# A nanobody against the S1 motif domain of polyribonucleotide nucleotidyltransferase

An isoleucine sits in a loop of this target, next to a glutamate, in a site that mixes hydrophobic side chains with arginines. The target is the S1 motif domain of polyribonucleotide nucleotidyltransferase from Nitratidesulfovibrio vulgaris, and the binder was a nanobody of 117 residues. All structures and binding outcomes described here were computed, and none came from an assay.

Target sequence: GKNYTGKVRKVLEIGAIVEILPNLEALVHISQLDTNRVEQASDVARLGEDMVVKVIEINGDRIRASRKAVLLEEQ

Starting nanobody: EVQLVESGGGLVQPGGSLTLSCAASGFTSDIDIMAWYRQAPGKKRELVAYIDDDGETDYMKSVKGRFTISRDNAKNSVYLQMNSLRAEDTAVYYCAALVFLDMEDYWGQGTLVTVSS

Residues are numbered sequentially along each chain, not by an antibody convention. In the starting model, the loop isoleucine, target I14, lay against binder I33, Y37 and L98. The binder's CDR3 also covered target L12, I17 and L27, while aspartates in CDR1 and CDR2 paired with target R37, R62 and R64. Each mutant was made from the running best, initially the starting design, and compared with it.

## D to E at position 30

Editing D to E at position 30, in CDR1, was expected to leave affinity about the same. Both side chains formed a salt bridge with target R62, so the flexible arginine apparently accommodated an acid of either length. The edit was not kept.

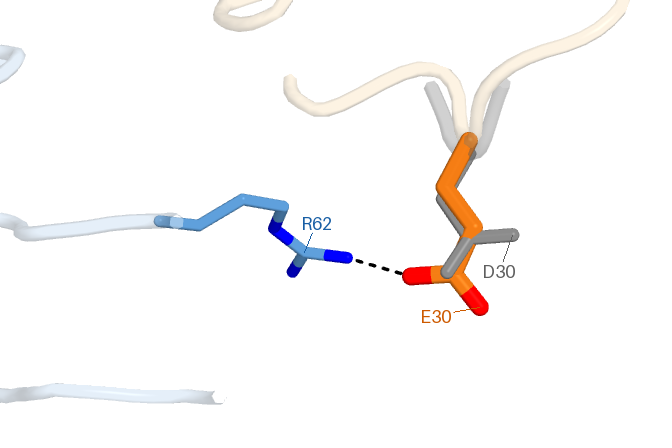
D to E at position 30 beside target R62, with the old side chain gray, the new one orange and the target residue blue. The close-ups each come from a single predicted structure, whose polar contacts are dashed; a bond that most other predictions lack is treated as absent in the text.

## D to Y at position 105

The mutant with D to Y at position 105, in CDR3, was expected to be a much weaker binder. D105 had rested against target L12 and hydrogen-bonded to the backbone of target E13. The mutant could not be placed reliably, perhaps because a bulky ring fits poorly against this loop. D105 stayed.

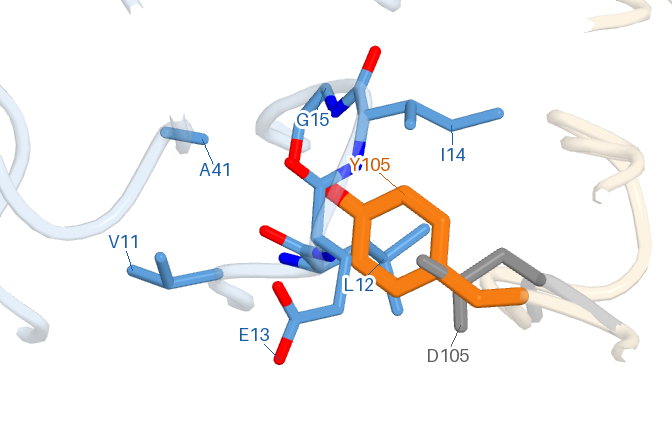
D to Y at position 105, overlaid on the earlier pose, near target L12, E13 and I14.

## D to Q at position 30, M to D at 103, D to Y at 105

Together, D to Q at position 30, M to D at position 103 and D to Y at position 105 were expected to hurt badly. The original residues had contacted target R62, K10, I17, L12 and E13, and no dependable binding mode emerged for their replacements. Because Y105 alone had caused a large predicted loss, this discarded mutant said little about the other edits.

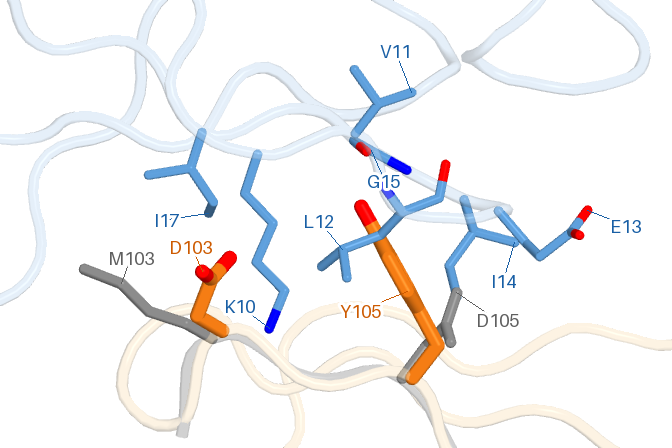
D to Y at position 105 and M to D at position 103, overlaid on the earlier pose, near target K10, L12, E13 and I17.

## E to D at position 104

E to D at position 104, in CDR3, was expected to make little difference. The shorter acid preserved the salt bridge with target K10, suggesting that this pairing did not depend on exact reach. The running best kept E104.

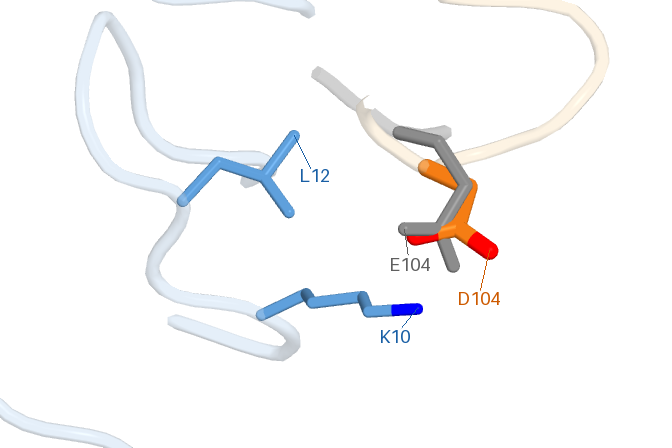
E to D at position 104, with target K10 and L12.

## D to K at position 53, L to N at 98, M to D at 103

Combining D to K at position 53, L to N at position 98 and M to D at position 103 was expected to reduce affinity sharply. D53 had paired with target R62 and R64, L98 had covered target L12, I14 and L27, and M103 had lain on target I17. The new complex was too uncertain to read. A lysine facing arginines or polar groups on hydrophobic surface could each have been responsible, and no edit was retained.

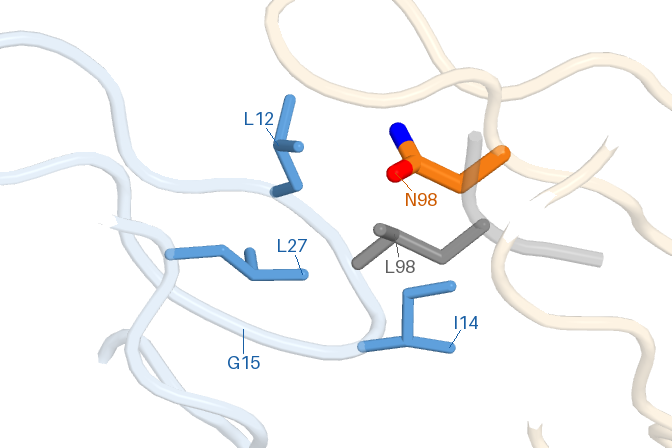
L to N at position 98, with target L12, I14, G15 and L27.

## D to A at position 52, D to N at 54, F to I at 100

With D to A at position 52, D to N at position 54 and F to I at position 100, the nanobody was expected to be a weaker binder. The CDR2 edits removed acids that had paired with target R64. The CDR3 edit removed a ring spanning target I17, E25, A26, L27 and R62. Lost charge or lost packing might explain the result, but the mutant's placement was uncertain. It was set aside.

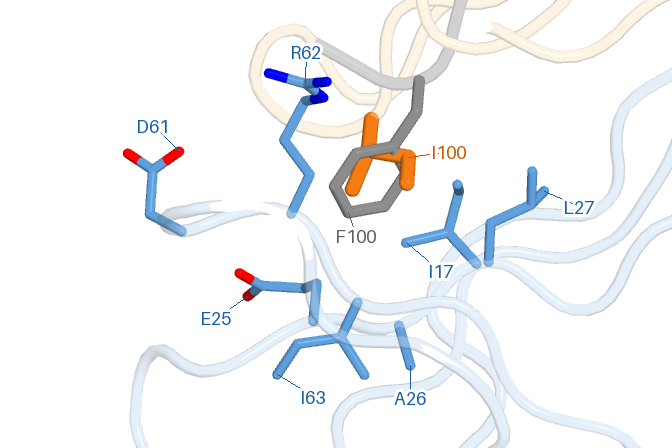
F to I at position 100, with target I17, E25, A26, L27 and R62.

## F to W at position 100, L to D at 101, D to E at 105

No appreciable change in affinity was expected from F to W at position 100, L to D at position 101 and D to E at position 105. W100 stayed on target L27 and R62 and hydrogen-bonded to the backbone of target I63, but left target I17, E25 and A26. D101 replaced packing against target R62 with a salt bridge.

E105 added a hydrogen bond to the backbone of target I14 but brought its charge near target E13, and binder L98 lost touch with target L12. Gains and losses may have cancelled, and the running best was unchanged.

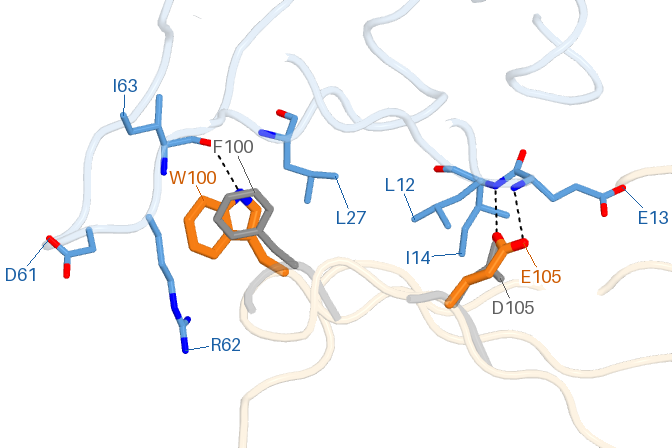
F to W at position 100 and D to E at position 105, with target L12, E13, I14, L27, R62 and I63.

## L to Y at position 98

On its own, L to Y at position 98 was expected to hurt severely. The leucine had nestled among target L12, I14 and L27, whereas the tyrosine mutant found no convincing fit. This aliphatic patch probably cannot accommodate a large, rigid ring with a polar tip. L98 remained.

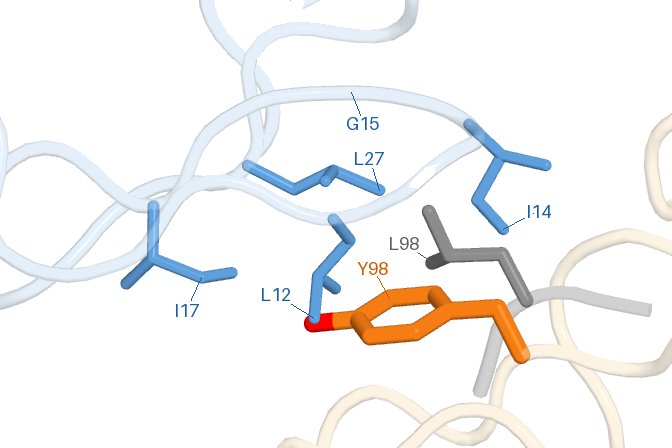
L to Y at position 98, with target L12, I14, I17 and L27.

## A to W at position 97

A to W at position 97, in CDR3, was expected to reduce affinity greatly. The alanine had only grazed target I14, and the mutant gave no trustworthy complex. A light contact need not mean spare room: tryptophan may have crowded the target loop or disturbed the base of CDR3. The edit was dropped.

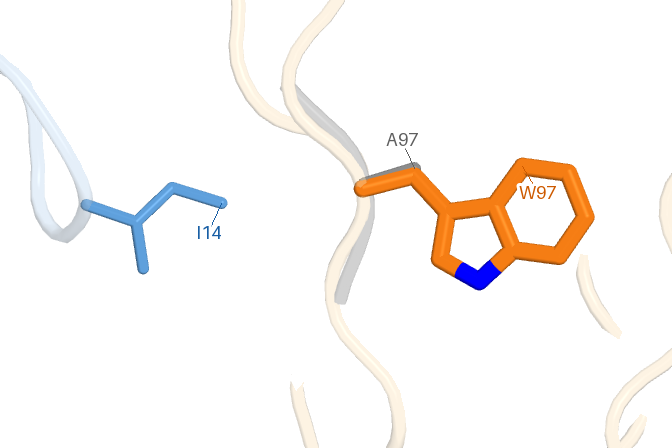
A to W at position 97, overlaid on the earlier pose, beside target I14.

## D to S at position 105

A far weaker binder was expected from D to S at position 105. No reliable arrangement replaced the aspartate's contacts with target L12 and the E13 backbone. Serine can form hydrogen bonds but may have been too short to make this one, which suggests that bulk was not the only hazard here. D105 was again retained.

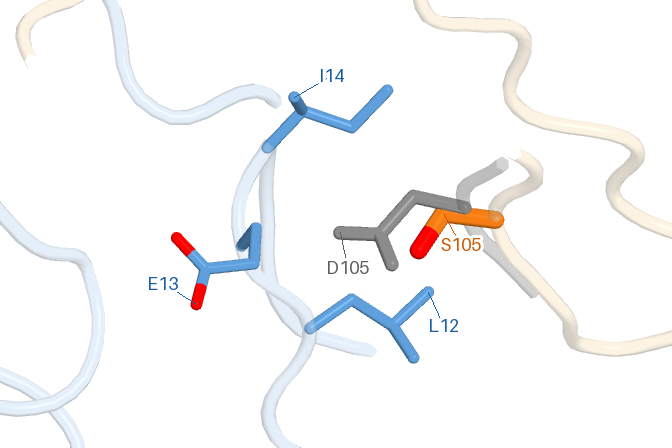
D to S at position 105, with target L12, E13 and I14.

## D to P at position 30, D to A at 52, D to E at 105

The mutant carrying D to P at position 30, D to A at position 52 and D to E at position 105 was expected to bind about as well as the running best. P30 leaned on target R62 in place of the salt bridge, and A52 gave up the pairing with target R64. E105 lay along target L12, E13 and I14, hydrogen-bonding to the backbone at E13 and I14. The loss at position 52 may have masked gains elsewhere, but none of the edits was carried forward.

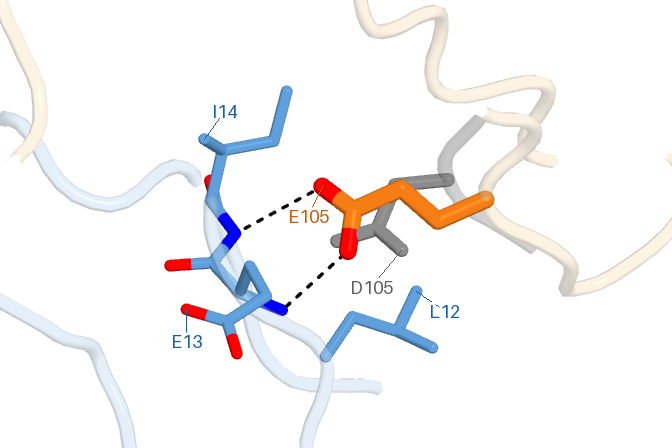
D to E at position 105, with target L12, E13 and I14.

## Y to T at position 50, D to T at 53, M to R at 103

As a group, Y to T at position 50, D to T at position 53 and M to R at position 103 were expected to enhance affinity. In CDR2, T50 kept contact with target H29 but released target I30 and S31. T53 only brushed target R64, losing the salt bridges to target R62 and R64 along with a likely repulsion from target E57.

R103 preserved the backbone hydrogen bond to target K10 and the packing against target I17, and added a salt bridge with target E25. Arginine plausibly suits this spot because it combines a hydrocarbon stem with a positive tip. Elsewhere, binder I33 reached target L27, binder A35 met target I14, and binder Y37 hydrogen-bonded to the backbone of target E39. No edit could be credited alone, and all three entered the running best.

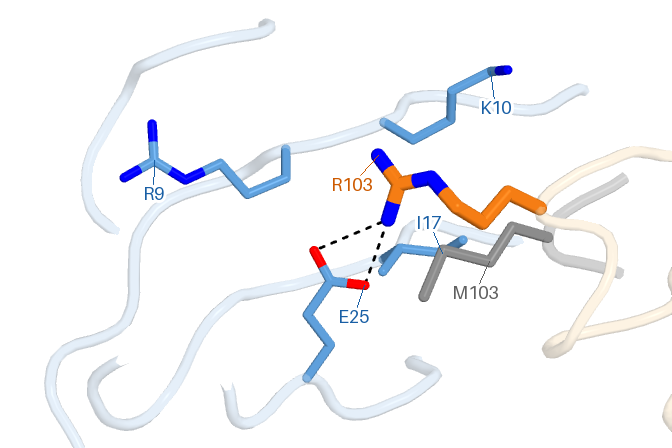
M to R at position 103, with target R9, K10, I17 and E25.

## D to Q at position 105

D to Q at position 105 was expected to help. Glutamine kept the aspartate's contacts with target L12 and E13 and extended both packing and backbone hydrogen bonding to target I14. It probably offered glutamate's reach without a negative charge beside target E13. Binder L47 also gained packing against target I14 while losing it at target R37, and the framework's hydrogen bonds to target E39 disappeared. This mutant became the running best.

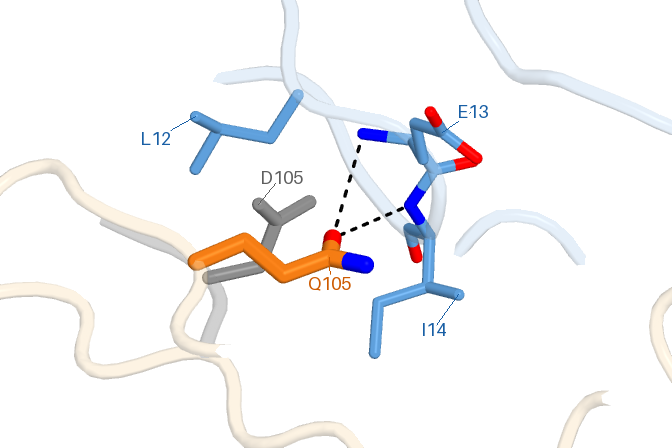
D to Q at position 105, with target L12, E13 and I14.

## T to V at position 53, D to N at 58, L to G at 98

T to V at position 53, D to N at position 58 and L to G at position 98 were jointly expected to make a much weaker binder. T53 had held no lasting contact, but D58 had paired with target R37, and L98 had covered target L12, I14, G15 and L27. The mutant's position was unresolved. Stripping away the leucine was a plausible cause, though the lost charge may have contributed. The edits were rejected.

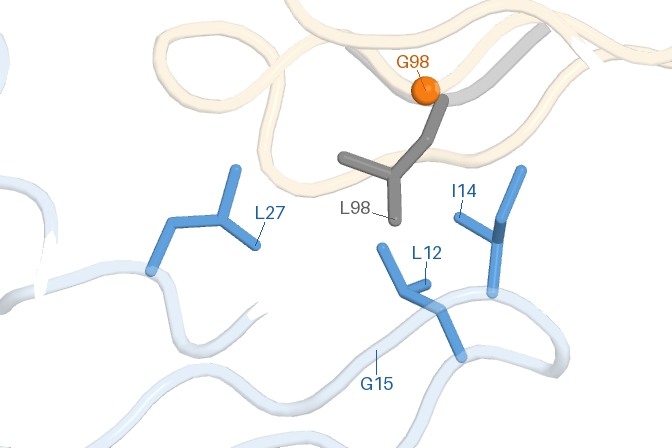
L to G at position 98, with target L12, I14, G15 and L27.

## T to N at position 53

T to N at position 53 was expected neither to help nor to hurt. Where threonine had no steady partner, asparagine skimmed target R62 and R64. Binder L101 gained contact with target D61, while binder D54 lost its salt bridge to target R64. T53 stayed.

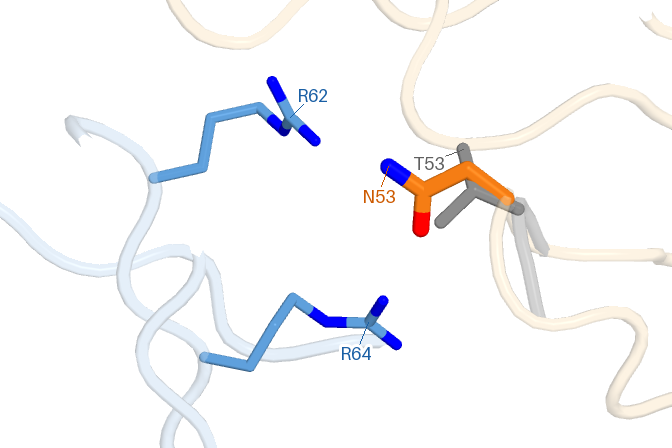
T to N at position 53, with target R62 and R64.

## D to P at position 30

With D to P at position 30 as its only edit, the mutant was expected to be a stronger binder. Proline exchanged the salt bridge with target R62 for packing against it, and binder L101 also settled onto that arginine. Proline may have steadied CDR1 while using the arginine's hydrocarbon portion. Its earlier neutral showing had involved companion edits and a different background. P30 joined the running best.

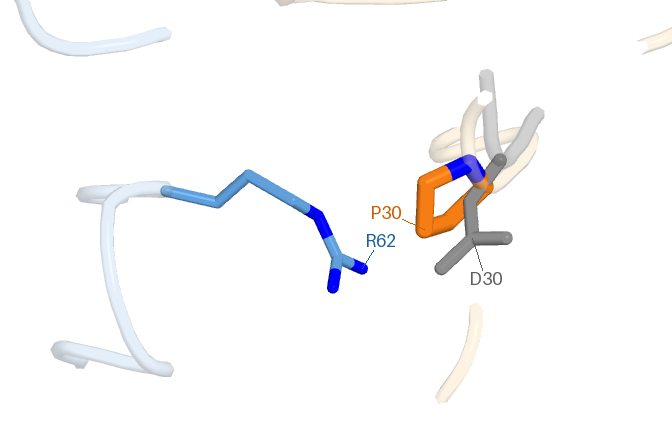
D to P at position 30, with target R62.

## D to T at position 52, L to I at 98, L to V at 101

The combination of D to T at position 52, L to I at position 98 and L to V at position 101 was expected to reduce affinity markedly. T52 lost the salt bridge with target R64, keeping only glancing contact there and with target H29. I98 still met target L12, I14 and L27 but not G15, and V101 met target R62 but not D61.

New hydrogen bonds from binder T50 to target H29 and binder E56 to target Q32 evidently did not compensate. These modest shifts did not fully explain so large a drop, and no edit was kept.

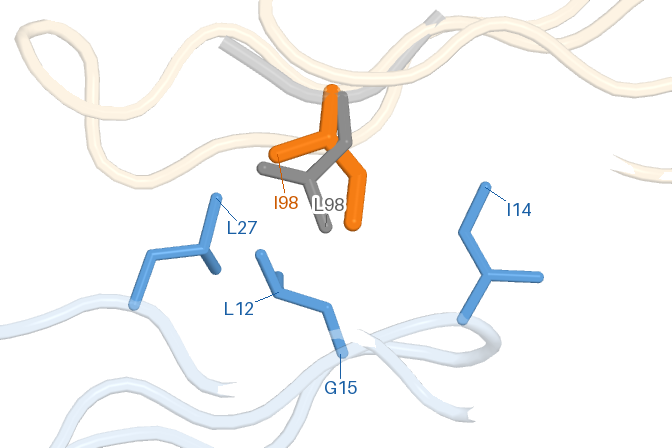
L to I at position 98, with target L12, I14, G15 and L27.

## The overall best and what the target wants

The overall best carried D to P at position 30, Y to T at position 50, D to T at position 53, M to R at position 103 and D to Q at position 105. It was expected to be a far stronger binder than the start, and its interface was modelled with confidence.

Final nanobody: EVQLVESGGGLVQPGGSLTLSCAASGFTSPIDIMAWYRQAPGKKRELVATIDTDGETDYMKSVKGRFTISRDNAKNSVYLQMNSLRAEDTAVYYCAALVFLDREQYWGQGTLVTVSS

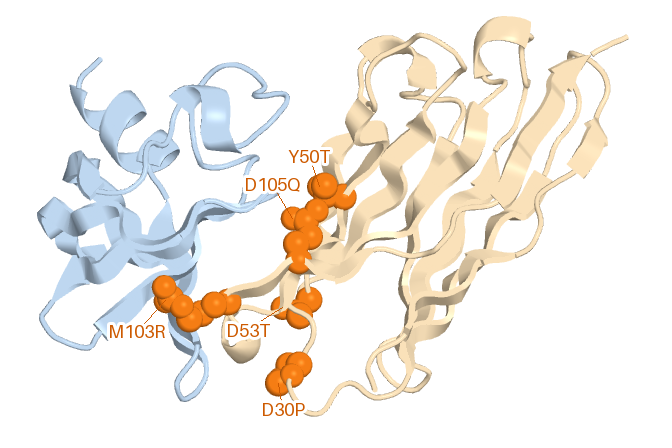
The whole final complex, with the target pale blue, the binder pale orange and the side chains that differ from the start as orange spheres.

The predictions favored close hydrophobic cover of target L12, I14, I17 and L27, supplied by binder L98 and F100 with I33, A35, Y37 and L47 alongside. Every mutant that replaced L98 was expected to bind far more weakly, although only tyrosine was tested alone. At binder position 105, the preference was for glutamine, a neutral side chain long enough to hydrogen-bond along the target loop's backbone.

Around that core, the favored design set binder acids D32, D52, D54, D58 and E104 against the target's basic residues, and binder R45 and R103 against target E13 and E25. Not every arginine contact needed an acid: proline was preferred at binder position 30, and threonines at 50 and 53 were favored in combination with R103. The predictions argued against tryptophan at binder position 97, against giving up leucine at 98, and against tyrosine or serine at 105.